# Minibinder variants against an archaeal histone-domain protein

The target was the transcription factor CBF/NF-Y/archaeal histone domain-containing protein from Archaea.

Target sequence: MEFSISKMKEVMKARTGKRVSREAAEELSADLESKGQEITASAIEIAERKGRVTVRAEDIREALQK

Starting binder: MSFPEEVENFLNRARNRIRKKFPPGHPDGDDLLDTADFIQELLEEYKNETGSPEKKERIFMTIVISMMVLRVQIRIVEAQ

Folding the sequences together gives this model.
């Protein structure tokens, strides 16, 4: 899923209290996509170690803690 | 469209795809629906967090990442 640049700017502005450039929002969006791919691979591996084919919420929580 | 509305739309589409692939009670479908329910719970936490912009941002990030995981999982099961 592509995350809207507008929504990313909104979240960053709420956190910092400052306007955020389009370029900064795009960079954060790319970092989130990269992190999401990493967490997906980890969650799948965790599920496999538990003898499952599909990921559950607990696998995501565990992957995010690493 | 607001971020909560985008998440709700994603979850509605995701649940429809899962239910189309798996009959009710199938363990793989139930696991994926559990993940969708987890994201729904995170969205409620996001909407209820009014005191800490830092915590609200962390919940936002967790939602986005979890949606990516669910999307990949749905694509994998649909390809089988």
């Amino acid at each position: 899923m592509e995350f809207s640049i507008s929504k990313m700017k909104e979240v960053m502005k709420a956190r910092t209290g400052k306007r955020v450039s389009r370029e900064a929002a795009e960079e954060l969006s790319a970092d989130l996509e990269s992190k999401g791919q990493e967490i997906t691979a980890s969650a799948i591996e965790i599920a496999e170690r538990k003898g499952r084919v599909t990921v559950r919420a607990e696998d995501i929580r565990e992957a995010l803690q690493k | 469209m607001s971020f909560p509305e985008e998440v709700e739309n994603f979850l509605n589409r995701a649940r429809n795809r899962i239910r189309k692939k798996f009959p009710p009670g199938h363990p793989d479908g139930d696991d994926l629906l559990d993940t969708a329910d987890f994201i729904q719970e995170l969205l409620e936490e996001y909407k209820n967090e009014t005191g800490s912009p830092e915590k609200k941002e962390r919940i936002f990030m967790t939602i986005v990442i979890s949606m990516m995981v669910l999307r990949v999982q749905i694509r994998i099961v649909e390809a089988q």

All structures and binding effects here were computed, and none was measured.

## 1. F38→Y

F38, in the binder's second helix, lay against target A57, I60 and R61. With tyrosine, predicted affinity was much higher, and this became the working design. Y38 kept the same partners, while binder D34 gained a salt bridge to target R56. The hydroxyl may suit the polar surroundings of R61, but the contacts do not explain the size of the effect.

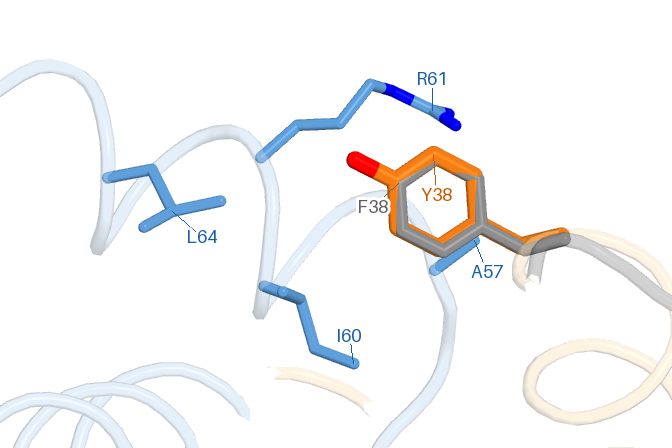
F38→Y, with the old side chain gray, the new one orange, and target A57, I60, R61 and L64 blue. Each close-up shows one of several predicted models, with close polar atoms joined by dashes; the description keeps to bonds found in a majority of the models.

## 2. F60→L

In helix 3, binder F60 touched target M8 and V11. Leucine was computed to be unfavorable, so F60 stayed. L60 reached only V11, and binder I65 and V69 also lost contacts, although binder R71 gained a salt bridge to target E2. The smaller side chain probably underfilled this hydrophobic patch.

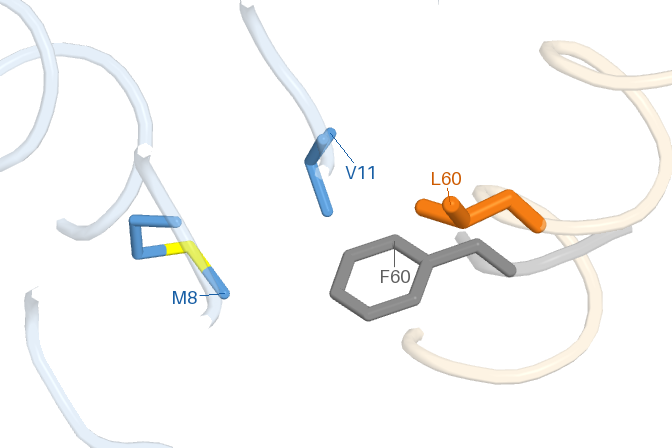
F60→L beside target M8 and V11.

## 3. F3→H

The binder's F3, in helix 1, rested on target K7. Histidine brought a large predicted loss and was dropped. The complex could no longer be modelled reliably. A more polar ring may be a poor partner for the hydrocarbon part of the lysine.

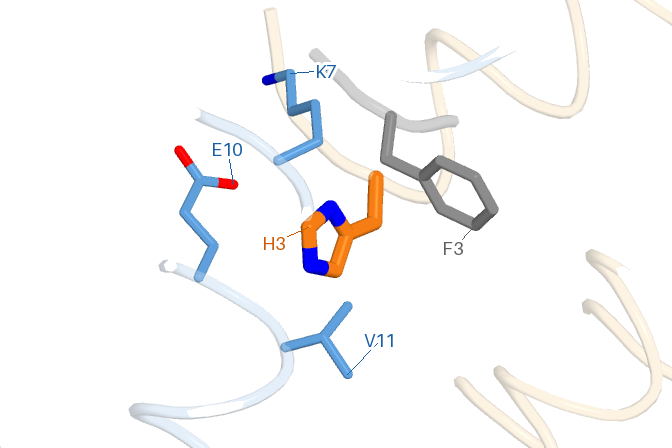
Binder F3→H near target K7, E10 and V11.

## 4. D28→V/V72→H/Q73→K

Binder D28 in helix 2 touched target T54. In helix 3, V72 touched target T40, and Q73 met target T54 and V55, hydrogen bonding to the V55 backbone. Together the mutations were expected to reduce affinity sharply and were discarded. No dependable binding arrangement emerged. Losing the backbone bond may have mattered, but no single mutation could be blamed.

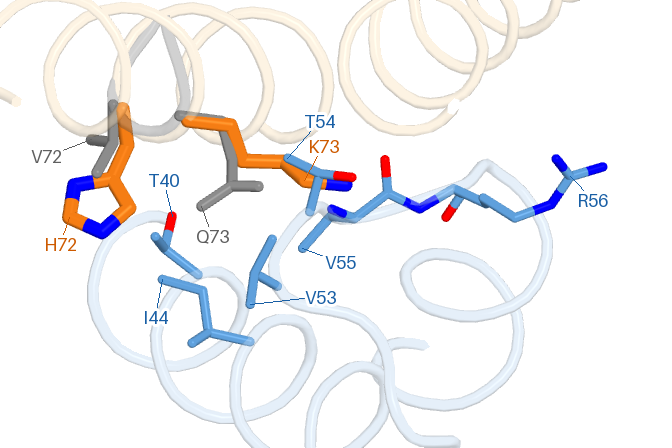
Q73→K and V72→H laid onto the earlier pose, with target T40, T54 and V55.

## 5. Q40→E

Binder Q40, in helix 2, had no consistent contact with the target. Predicted affinity was essentially unchanged, and glutamine remained. E40 found no partner either, so the added charge was probably too remote to matter.

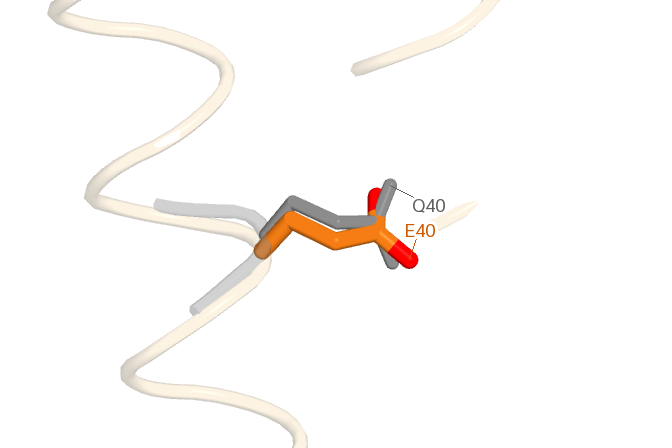
Q40→E, with no target residue close enough to draw.

## 6. S66→Y

The small S66 of binder helix 3 sat against target I60. Predicted affinity was lower with tyrosine, which was not kept. Y66 touched target A57, I60 and L64 and hydrogen bonded to the R61 backbone. However, binder D34 and T35 lost their bonds to the target backbone, and D34 its salt bridge. The bulky ring may have displaced helix 2.

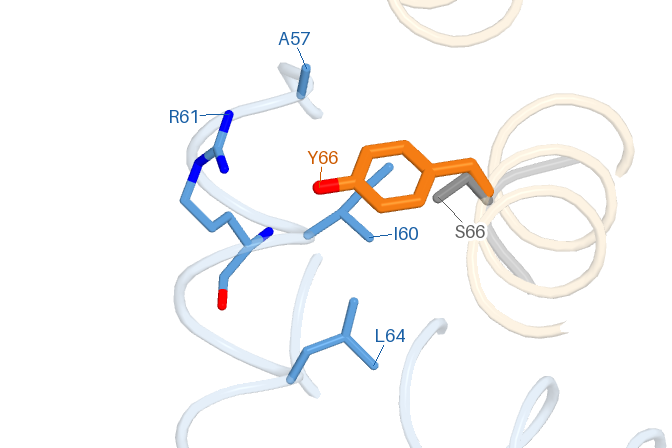
S66→Y among target A57, I60, R61 and L64.

## 7. E57→L

Binder E57, in helix 3, contacted target V11 and R15 and formed a salt bridge with the latter. The mutation gave a predicted loss and was set aside. L57 only grazed V11, suggesting that it gave up the R15 interaction without supplying a replacement.

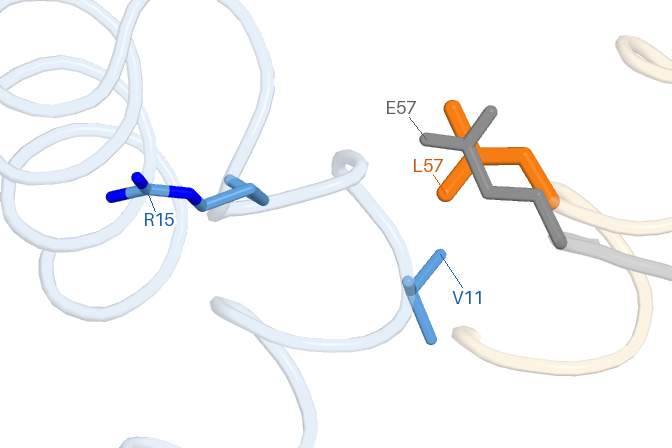
E57→L next to target V11 and R15.

## 8. Y38→W

Binder Y38 covered target A57, I60 and R61. Tryptophan was expected to reduce affinity, so tyrosine stayed. W38 touched the same residues, but binder D31 and D34 lost polar contacts with target T54, R56 and A57, while binder D28 and T35 gained hydrogen bonds. The larger ring seemed to shift helix 2 into a less suitable fit.

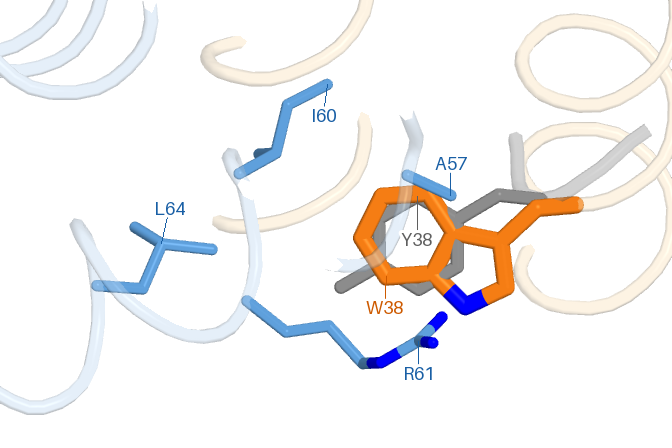
Y38→W with target A57, I60, R61 and L64.

## 9. R71→E

R71, in binder helix 3, leaned on the target's M1. Reversing its charge was computed to be strongly unfavorable, and arginine was retained. The variant had no reliable placement on the target. Repulsion from the nearby target E2 was a plausible cause.

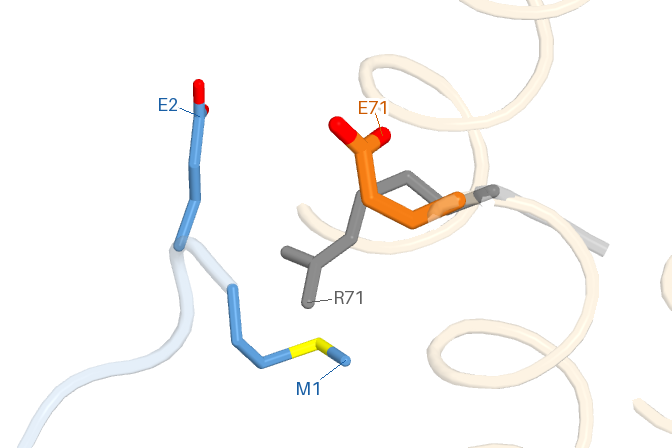
R71→E near target M1 and E2.

## 10. M68→L

Binder M68 stretched from helix 3 across target L32, E33 and G36. Predicted affinity was far lower with leucine, and the working design stood. The bound structure became uncertain. Although also hydrophobic, leucine may have been too short to reach the shallow surface around the glycine.

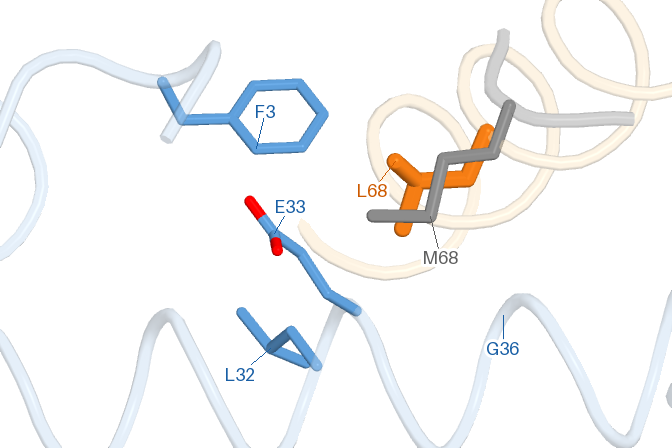
M68→L with target F3, L32, E33 and G36.

## 11. V64→M/Q73→Y/V77→Y

Along binder helix 3, V64 touched target F3 and L32, Q73 held the target V55 backbone, and V77 brushed target T54. The combination produced a large predicted loss and was abandoned. No trustworthy complex was obtained. Crowding by larger side chains or loss of the Q73 hydrogen bond could have been responsible, but these were not separated.

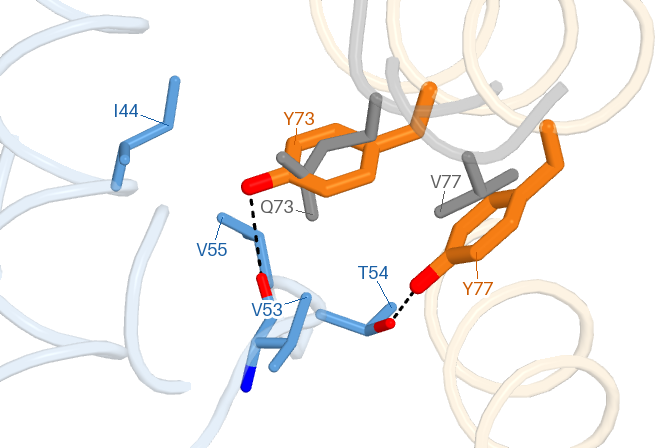
Q73→Y and V77→Y near target I44, V53, T54 and V55.

## 12. T35→V

Binder T35, in helix 2, hydrogen bonded to the backbone of target V55. Valine was expected to enhance affinity and entered the working design. V35 nestled against target V55, R56 and I60, and binder D28 and D31 added contacts with target T54. Exchanging a hydroxyl for a methyl probably improved nonpolar packing enough to outweigh losing the backbone bond, the D34 salt bridge and Y38's contact with I60.

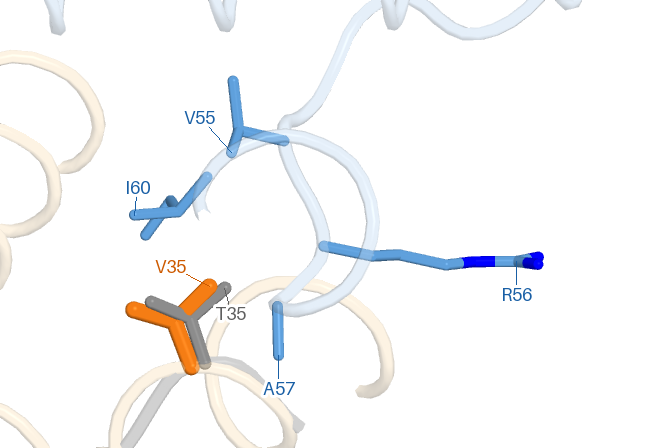
T35→V beside target V55, R56, A57 and I60.

## 13. E57→F

Binder E57 still touched target V11 and paired with target R15. Phenylalanine was computed to be about neutral and was not adopted at this step. F57 spread over target V11, R15 and L28, and binder E54 formed a salt bridge to R15. Unlike leucine, the ring apparently made up for the lost glutamate.

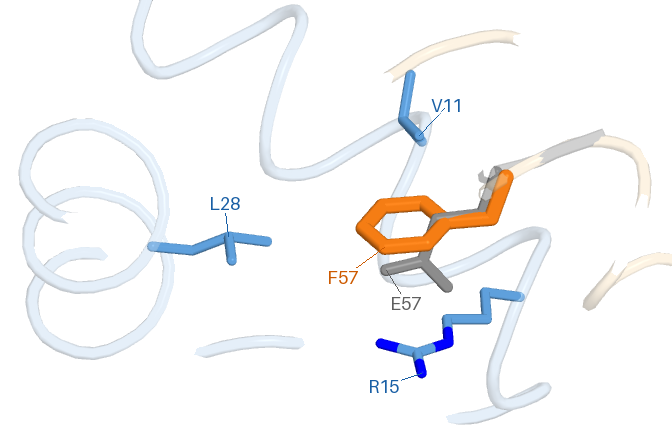
E57→F with target V11, R15 and L28.

## 14. F60→Y

The ring of binder F60 lay on target M8 and V11. Adding a hydroxyl lowered predicted affinity, so phenylalanine remained. Like leucine, Y60 kept V11 but lost M8. This patch probably needs a side chain that is both large and wholly nonpolar.

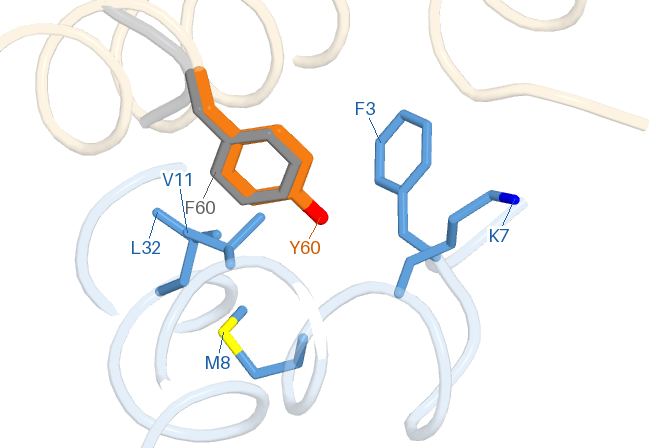
F60→Y among target F3, K7, M8, V11 and L32.

## 15. D34→Q

In helix 2, binder D34 hydrogen bonded to the target A57 backbone. There was no clear predicted gain or loss, and aspartate stayed. Q34 preserved the bond and added packing against A57, while binder V35 lost touch with target I60. The backbone bond seemed not to require a charged partner.

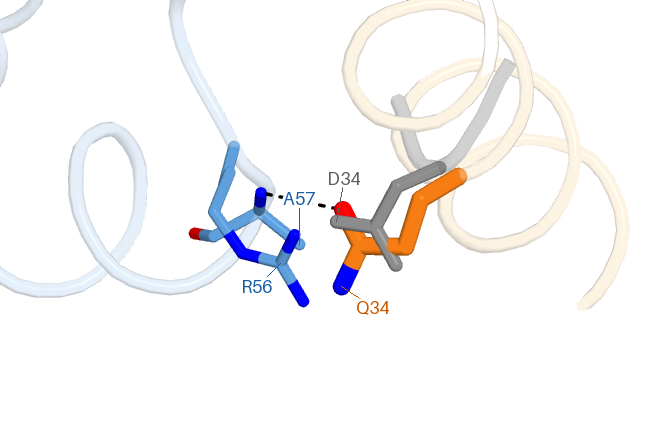
D34→Q next to target R56 and A57.

## 16. E6→D/E57→F/M61→Q

Binder E6 in helix 1 touched target F3. In helix 3, E57 engaged target V11 and R15, and M61 met target L32. Predicted affinity was higher, and all three mutations joined the working design. D6 formed a salt bridge with target K7, F57 covered target V11, R15 and L28, and Q61 stayed on L32. Binder D34 and Y38 regained target R56 and I60, respectively. Since E57→F alone had been neutral, the gain probably needed at least one of the other mutations.

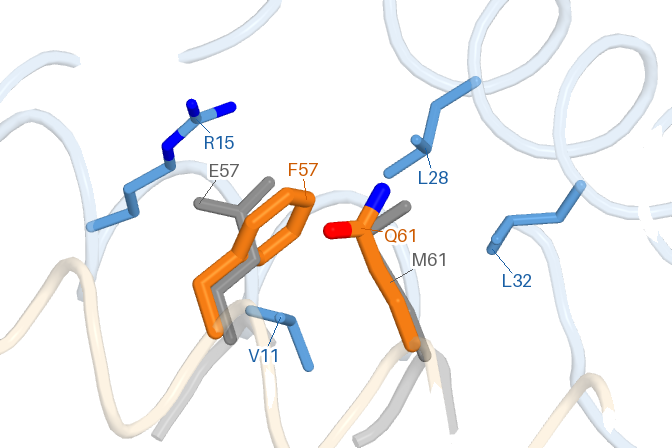
E57→F and M61→Q with target V11, R15, L28 and L32.

## 17. M1→S/L33→F/V77→I

The binder's terminal M1 made a backbone hydrogen bond to target K7, its L33 in helix 2 had no lasting target contact, and its V77 in helix 3 skimmed target T54. Predicted affinity hardly moved, and none of the mutations was kept. The contacts stayed as they were, suggesting that these side chains contributed little.

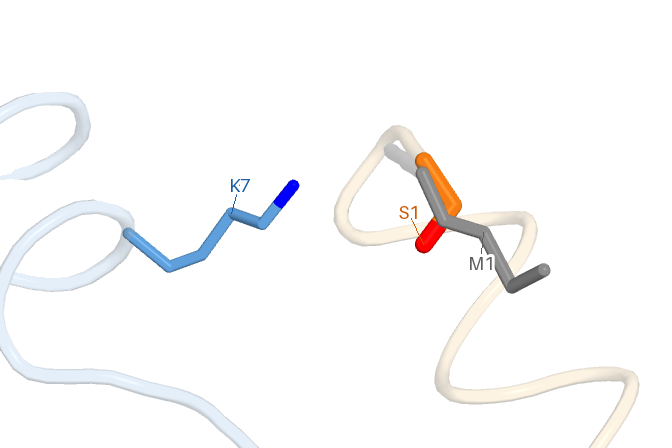
Binder M1→S beside target K7.

## 18. V72→T

Binder V72 rested on target T40. Threonine was expected to leave affinity about level, so valine remained. T72 made the same contact, probably because the two side chains are so alike in size and shape.

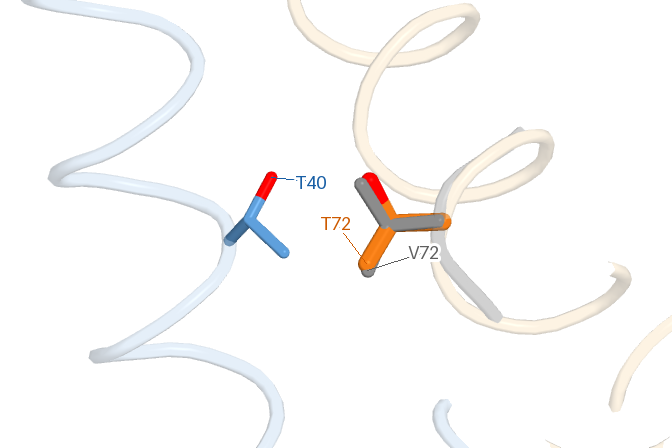
V72→T next to target T40.

## 19. M68→F

Binder M68 spanned target L32, E33 and G36. The mutation was computed to make little difference and was not carried forward. F68 kept E33 and G36 and traded L32 for target Q37, while binder I65, V69 and Q73 lost some packing. The ring may have supplied the reach that leucine lacked.

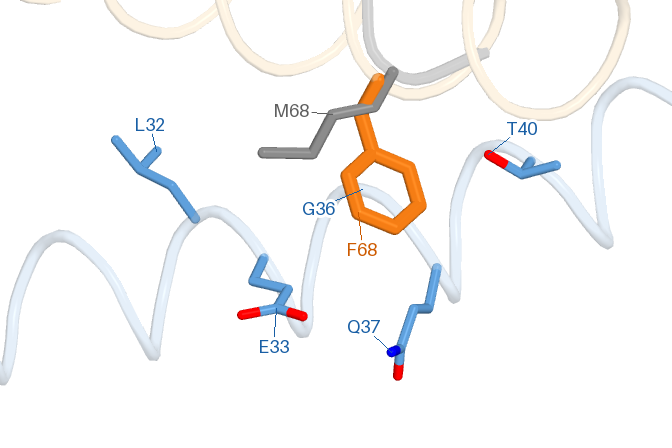
M68→F with target L32, E33, G36, Q37 and T40.

## The final design and the target's preferences

The best design carried E6→D/T35→V/F38→Y/E57→F/M61→Q. Its interface was modelled with confidence, and its predicted affinity was much higher than the starting binder's.

Final binder: MSFPEDVENFLNRARNRIRKKFPPGHPDGDDLLDVADYIQELLEEYKNETGSPEKKFRIFQTIVISMMVLRVQIRIVEAQ

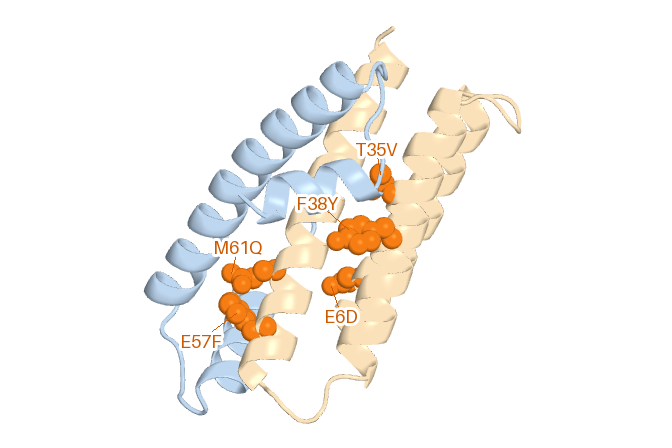
The final complex, with the target pale blue, the binder pale orange and the mutated side chains as orange spheres.

On binder helix 2, the predictions favored tyrosine at 38 over phenylalanine or tryptophan, and valine over threonine at 35, both near target I60. Around them, binder D28, D31 and D34 made polar contacts with target T54, R56 and A57, and binder Q73 reached from helix 3 to the target V55 backbone.

On helix 3, they favored phenylalanine at 60 against target M8 and V11, a far-reaching hydrophobic side chain at 68, a small one at 66, and arginine at 71 near target E2. Binder V64, I65 and V69 completed the nonpolar face. Position 57 accepted glutamate or phenylalanine, both of which engaged target R15. On helix 1, phenylalanine was preferred at 3, while D6 was supported only in combination with F57 and Q61.

The predictions argued against histidine at binder position 3, negative charge at 71, tyrosine at 60 or 66, and leucine at 57, 60 or 68. Replacing Q73 also looked risky, although it was never changed alone.